The target is a bacterial GIY-YIG nuclease family protein, and the binder is a nanobody; residues are numbered sequentially along each chain.

Target sequence: MEEIDNLFKSSKFLEGNCSGIYFLFDGNELVYIGKGWNCLLRIAEHTRKDSDKKFTSWNYISINDINEYNRIEKELIKKHNPKYNKTHNNQKDTIQ

Starting nanobody sequence: EVQLVESGGGLVQAGGSLRLSCVASGITISGTAMAWYRQPPGNERDWVATILNKITFYADSVKGRFTVSRDNAKNTLYLQMNSLEPEDTATYYCWDNNRRIWGQGTLVTVSS

Modelled complex:
């Protein structure tokens, strides 16, 4: 958590491309896979107090081609079925 | 000092195989997100494959032909490249995604 906040506060936040896919982990468990043109911003949104996702670490992989990271996100969600993607995948019946 | 050093590139005929290695020193790569990128002549560096813990995934152009793996005891990342095509000709770079460090690259040339 602190690492991503520090990244956003740092003047070293790189102009580098951060479009691609990202991963949220709770300990050793993969709990969410996401994508976007700005993975760091999407991860930071998940760290806010009103987020419904609990995680302890994260990573992201830069992939410039939107068709590639769209395909990979779908593929990895299907293969790994992370718990927070299950709710997103097929249901409106959320606990909150 | 932290370094990633790629090796195993060379000239190979189409249909052939190569295994690239990336030896890390000064850091431990187990548990780190690692990736391979390649830069074809005169083109930009393109993503090829990623390994993050047990998760592996590939660019569509190499899926089914390339396999990324890691040997934690040797602190080494591998890329097994099978069924090579001339379009695979590029300098291949190892990337430590957590530390944002590039290796120096190893050239792969695939002849028809």
């Amino acid at each position: 958590m602190e690492e991503i906040d520090n990244l956003f506060k740092s003047s070293k936040f790189l102009e580098g491309n951060c479009s691609g896919i990202y991963f949220l982990f709770d300990g050793n468990e993969l709990v969410y896979i996401g994508k976007g043109w700005n993975c760091l911003l999407r991860i930071a949104e998940h760290t806010r107090k009103d987020s419904d996702k609990k995680f302890t670490s994260w990573n992201y992989i830069s992939i410039n081609d939107i068709n590639e990271y769209n395909r990979i996100e779908k593929e990895l969600i299907k293969k790994h079925n992370p718990k927070y993607n299950k709710t997103h995948n097929n249901q409106k019946d959320t606990i909150q | 000092e932290v370094q990633l050093v790629e090796s195993g590139g060379g000239l190979v005929q189409a249909g052939g195989s190569l295994r690239l290695s990336c030896v890390a020193s000064g850091i431990t790569i187990s548990g780190t997100a690692m990736a391979w990128y390649r830069q074809p002549p005169g083109n930009e560096r393109d993503w090829v494959a990623t390994i993050l813990n047990k998760i592996t995934f590939y660019a569509d152009s190499v899926k089914g032909r390339f396999t990324v793996s890691r040997d934690n005891a040797k602190n080494t990342l591998y890329l097994q490249m099978n069924s090579l095509e001339p379009e695979d000709t590029a300098t291949y770079y190892c990337w430590d995604n957590n530390r944002r460090i590039w290796g120096q690259g190893t050239l792969v040339t695939v002849s028809s």

Every structure described here, and every verdict of better or worse, comes from computation and not from a binding experiment.

The first variant carries two CDR2 mutations, T to V at position 50 and F to I at position 57. Computed binding goes down, and the starting design remains the current lead. V50 still rests against target I61, as T50 did. F57 lies across target I21, F23, I61, I72 and L76, whereas I57 keeps only I72 and L76. The binder's Y37 and Y58 also lose hydrogen bonds, to the backbone of S62 and to R71. The smaller side chain at 57 probably gives up useful nonpolar contact, but the two mutations are not separated.

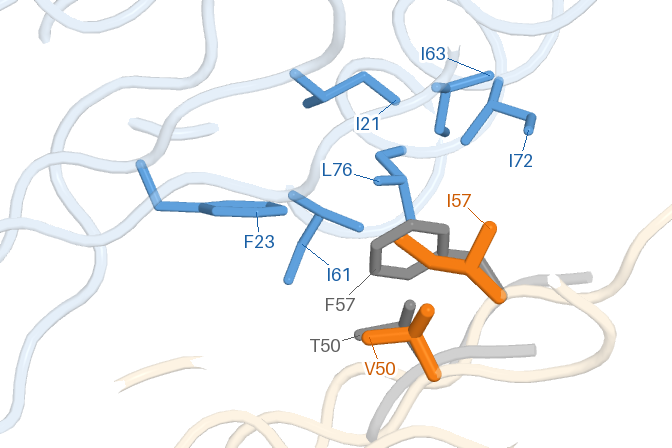
Close-up of T to V at position 50 and F to I at position 57, with old side chains gray, new ones orange, and target residues I21, F23, I61, I63, I72 and L76 blue. Throughout, dashed lines are the polar contacts of just the one model drawn; the discussion ignores those that don't recur across predictions.

The next variant has N to Q at position 97, in CDR3. Computed binding goes down, so the mutation is not kept. In the current lead, N97 hydrogen-bonds to target N59 and to the backbone of Y60, and touches I61. Q97 keeps the Y60 backbone bond and the I61 contact and adds contact with Y60, but loses N59. That lost polar partner may account for the drop.

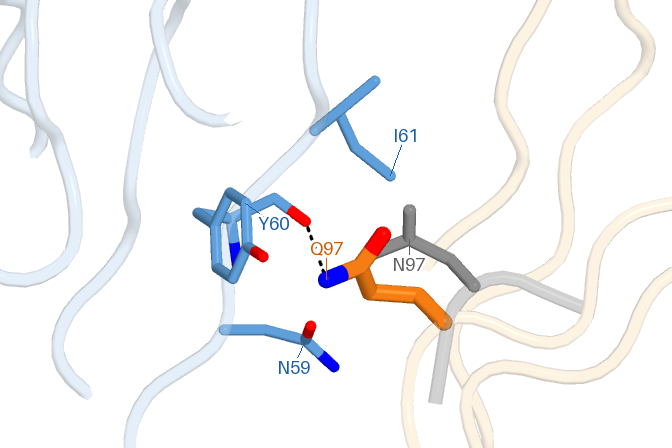
Close-up of N to Q at position 97, with target residues N59, Y60 and I61.

Two CDR2 mutations come together in the following variant: N to R at position 53 and F to V at position 57. Computed binding goes up, and both are carried forward. N53 only grazes target F25; R53 lies against F25 and hydrogen-bonds to target S57. V57 gives up I21 and F23 but holds I61, I72 and L76. Elsewhere, L52 trades F25 for N59 and I61, while Y37 and N97 each lose a hydrogen bond. The longer, polar R53 plausibly helps by reaching S57, though this variant cannot divide the gain between the two positions.

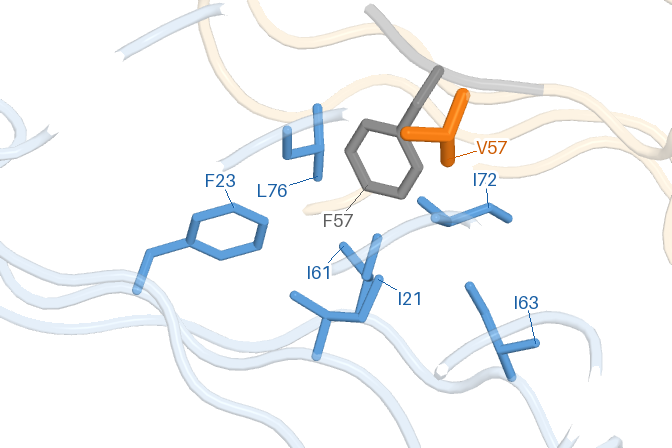
Close-up of F to V at position 57, with target residues I21, F23, I61, I63, I72 and L76.

At position 100 in CDR3, the mutation is R to D. Computed binding goes up, and D100 joins the current lead. R100 had hydrogen-bonded to target N17 and Y60; D100 leaves both and sits against target K12 instead. W95 gains contact with S62, while N97 loses its bond to the Y60 backbone. A negative side chain beside a positive lysine is a reasonable explanation, since opposite charges attract.

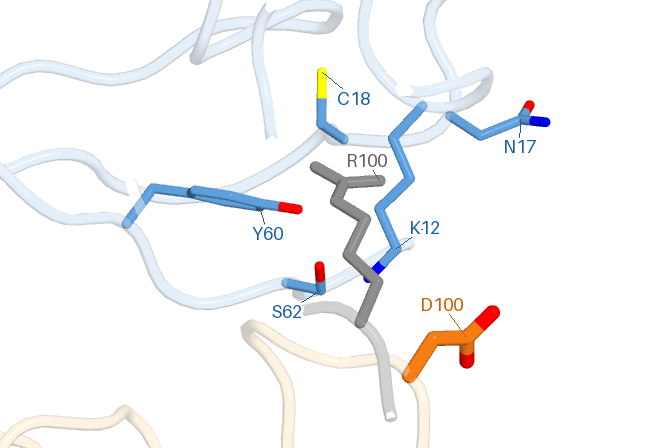
Close-up of R to D at position 100, with target residues K12, N17, C18, Y60 and S62.

In CDR1, G to F at position 31 is tried. Computed binding holds steady, and the current lead stands. Both G31 and F31 make only marginal contact with target N59, although N97 gains a hydrogen bond to Y60. The large aromatic ring apparently finds little surface to cover here.

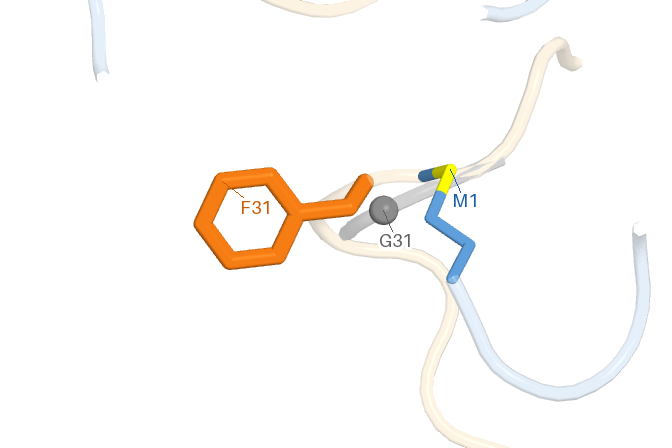
Close-up of G to F at position 31, with target residue M1.

The next variant pairs L to R at position 52 with R to Y at position 53, both in CDR2. Computed binding goes down sharply, and neither mutation is kept. L52 had been lying against target F23, N59 and I61, with R53 against F25 and bonded to S57. The model places neither R52 nor Y53 reliably on the target. A charged side chain is a poor match for nonpolar F23 and I61, which may explain part of the loss; the share due to Y53 is unknown.

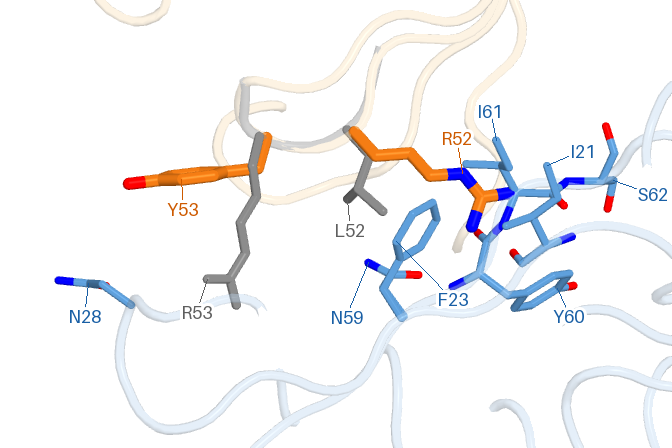
Close-up of L to R at position 52 and R to Y at position 53, the variant laid onto the earlier design's pose, with target residues I21, F23, N28, N59, Y60, I61 and S62.

Another double variant takes I to L at position 55 in CDR2 and N to T at position 97 in CDR3. Computed binding goes down by a large margin, and the current lead is unchanged. L55 keeps target F23 but exchanges L76 for H80. N97 had hydrogen-bonded to the backbone of S62; T97 merely brushes K12 and Y60. D100 now forms a salt bridge with K12, yet D60 loses its own with R71. The shorter T97 may simply fail to replace the amide's hydrogen bond, but this variant alone cannot assign the blame.

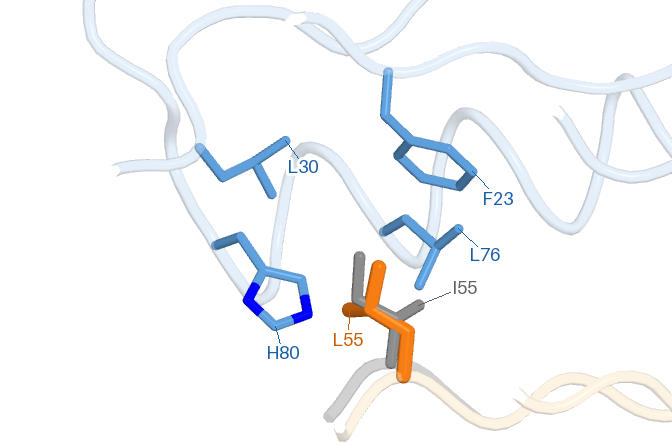
Close-up of I to L at position 55, with target residues F23, L30, L76 and H80.

Position 57 is revisited with V to F, which restores the starting residue in the newer background. Computed binding goes down steeply, so V57 stays. F57 keeps target I61, I72 and L76 and even adds F23, while L52 shifts from I61 to F25 and W95 loses S62. More contact at 57 does not bring better predicted binding; the bulkier ring may disturb the fit of its neighbors.

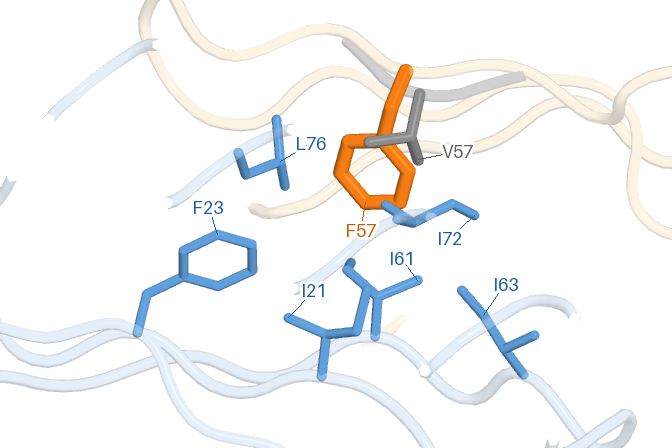
Close-up of V to F at position 57, with target residues I21, F23, I61, I63, I72 and L76.

The next variant combines V to L at position 57 with R to K at position 99, in CDR3. Computed binding again goes down heavily, and both mutations are dropped. L57 touches the same I61, I72 and L76 as V57. R99 had formed a salt bridge with target E3, whereas K99 makes no steady contact. Losing that charge pairing is one possible cause, but L57 could also contribute, and the two are not tested apart.

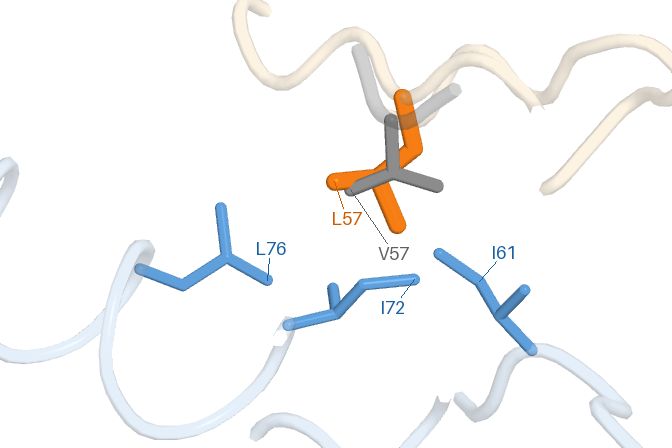
Close-up of V to L at position 57, with target residues I61, I72 and L76.

In CDR1, A to H at position 33 follows. Computed binding barely moves, and A33 is retained. A33 only skims target N59, Y60 and I61; H33 hydrogen-bonds to N59 and lies against N59 and I61. In exchange, L52 loses I61, I55 loses L76, and D60 comes close to the like-charged E68. The new polar contact seems to be offset by these changes.

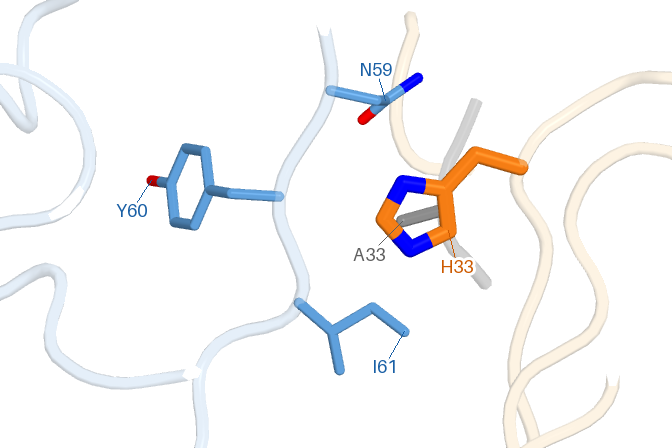
Close-up of A to H at position 33, with target residues N59, Y60 and I61.

Next door, the mutation is T to I at position 32. Computed binding is essentially unchanged, and the current lead remains. Both T32 and I32 make slight contact with target N59, though N97 gains a hydrogen bond to the Y60 backbone. A side chain so little engaged probably has little influence, whether polar or nonpolar.

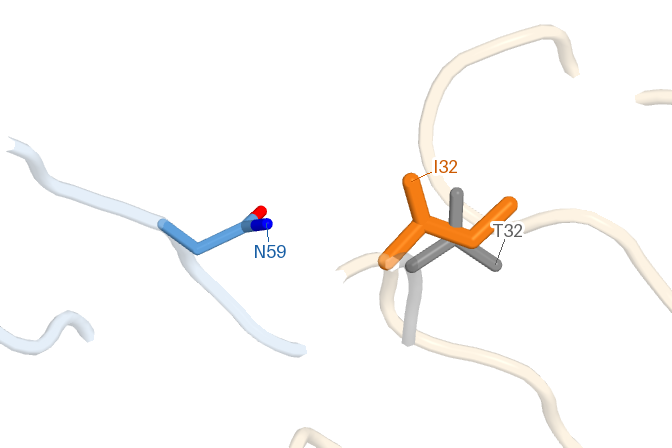
Close-up of T to I at position 32, with target residue N59.

Position 52 is tested alone with L to N. Computed binding goes down by a wide margin, and L52 is kept. N52 gains a hydrogen bond to target N59 and still touches I61, but loses F23. V57 also loses I61, and N98 its bond to N59. Swapping a nonpolar side chain for a polar one beside F23 and I61 likely costs more than the new hydrogen bond returns.

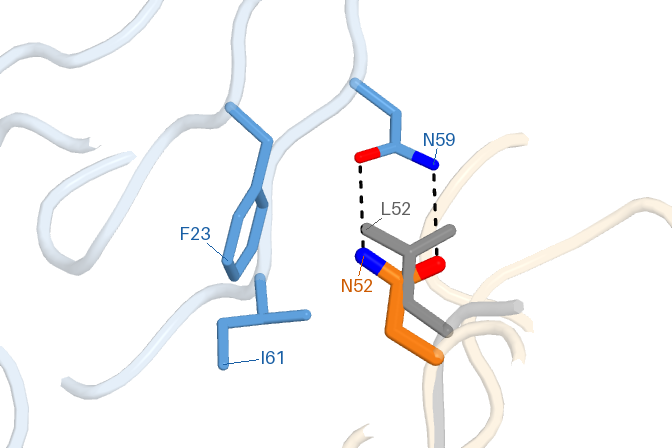
Close-up of L to N at position 52, with target residues F23, N59 and I61.

At position 97, the mutation is now N to Y. Computed binding goes down markedly, and N97 stays. The hydrogen bond from N97 to the S62 backbone has no dependable replacement, because the model does not settle Y97 into a clear position. The bulky ring may be too large for this spot.

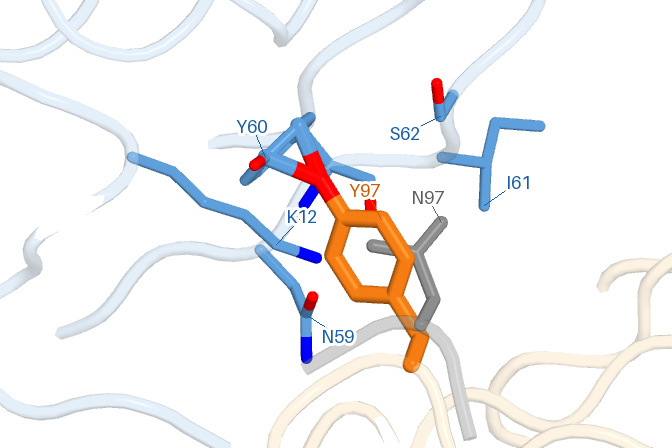
Close-up of N to Y at position 97, with target residues K12, N59, Y60, I61 and S62.

Two CDR1 mutations are then joined, G to E at position 31 and A to N at position 33. Computed binding goes down, and neither is carried forward. E31 finds no lasting partner, while N33 hydrogen-bonds to the Y60 backbone. Meanwhile N98 loses N59, and D100 loses K12. The one new bond may not repay those losses, and the effects of E31 and N33 remain entangled.

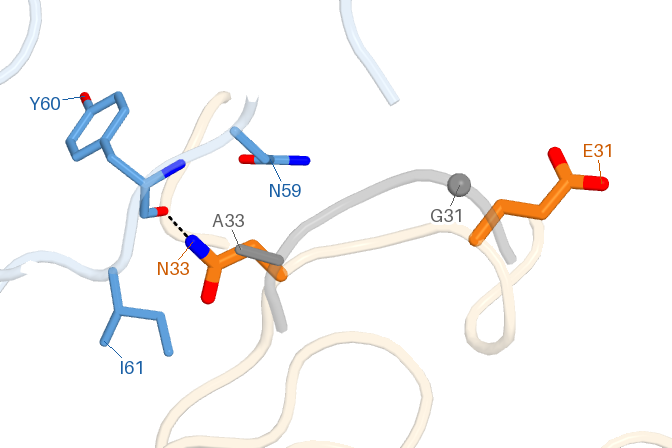
Close-up of G to E at position 31 and A to N at position 33, with target residues N59, Y60 and I61.

Position 31 is also tried with G to L. Computed binding stays about level, leaving G31 in place. L31 lightly touches target M1 and N59, and D60 loses its salt bridge with R71. The contacts do not show clearly why that loss has no visible cost.

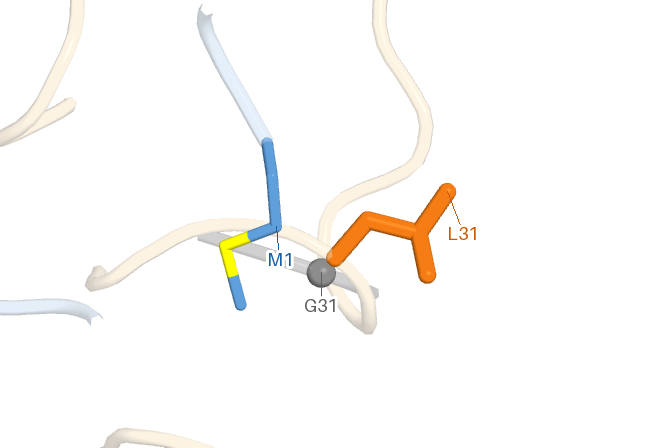
Close-up of G to L at position 31, with target residue M1.

N to Q at position 97 returns, now in a background with R53, V57 and D100. Computed binding goes up, and Q97 enters the current lead. N97 had bonded to the S62 backbone; Q97 bonds to the backbones of both Y60 and S62 and rests against Y60. R53 also gains M1, although N98 loses N59 and D100 loses K12. The longer amide side chain plausibly reaches both partners. The same mutation lowers computed binding in the starting design, so its value depends on the background, though which of the other changes matters is not isolated.

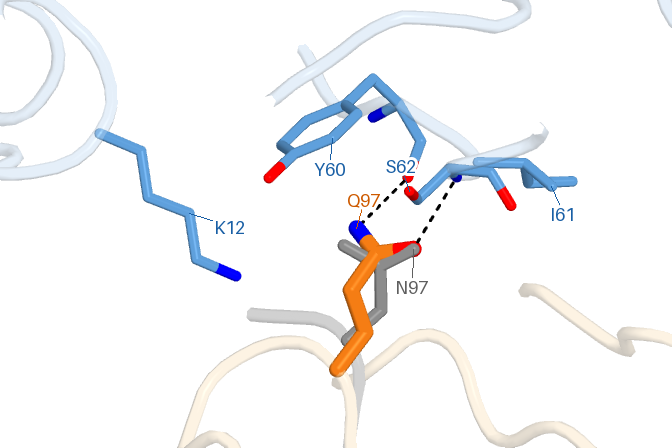
Close-up of N to Q at position 97, with target residues K12, Y60, I61 and S62.

I to L at position 55 is then tested by itself. Computed binding stays much the same, and I55 is retained. L55 keeps F23 and exchanges L76 for H80, as it does alongside T97. Two nonpolar side chains of similar size appear interchangeable here. This makes T97 the likelier source of the earlier large loss, though the backgrounds differ at position 97.

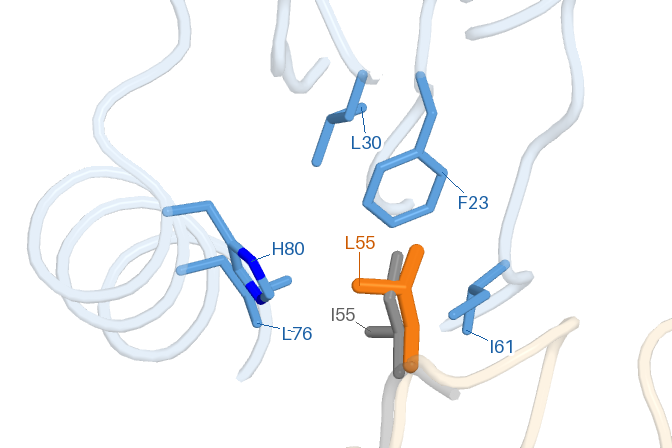
Close-up of I to L at position 55, with target residues F23, L30, I61, L76 and H80.

The best design overall is therefore the one carrying R53, V57, Q97 and D100, and its computed binding is far above that of the starting design.

Best design sequence: EVQLVESGGGLVQAGGSLRLSCVASGITISGTAMAWYRQPPGNERDWVATILRKITVYADSVKGRFTVSRDNAKNTLYLQMNSLEPEDTATYYCWDQNRDIWGQGTLVTVSS

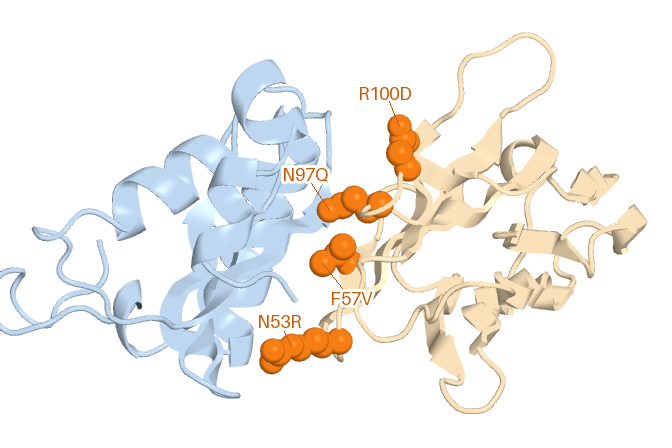
The whole final complex, with the target pale blue, the binder pale orange, and the side chains that differ from the start shown as orange spheres.

For this target, the predictions favor a nonpolar CDR2 surface against F23, I61, I72 and L76. Position 52 wants leucine: asparagine alone is strongly disfavored, and arginine fares badly alongside a second mutation. Position 55 accepts isoleucine or leucine. Position 57 favors valine in the improved background, where phenylalanine is clearly worse; isoleucine and leucine also do poorly, but only in combination with other mutations. Arginine at 53 arrives in a successful pair, so its own contribution is unproven.

In CDR3, position 97 wants a side chain that can hydrogen-bond to the backbone of Y60 and S62. Glutamine is favored in the later background but not in the original one, while tyrosine is best avoided and threonine looks doubtful. Aspartate is preferred to arginine at 100, perhaps because K12 is nearby, although that contact is absent from the best design's predicted interface.

At the edge, D60 pairs with R71 and K63 with E75; keeping these opposite charges is sensible, but neither position is mutated here. CDR1 offers less leverage: phenylalanine or leucine at 31, isoleucine at 32 and histidine at 33 change little, while glutamate at 31 together with asparagine at 33 is unfavorable. The predictions therefore favor preserving the nonpolar core and the CDR3 hydrogen bonds before adding bulk or charge elsewhere.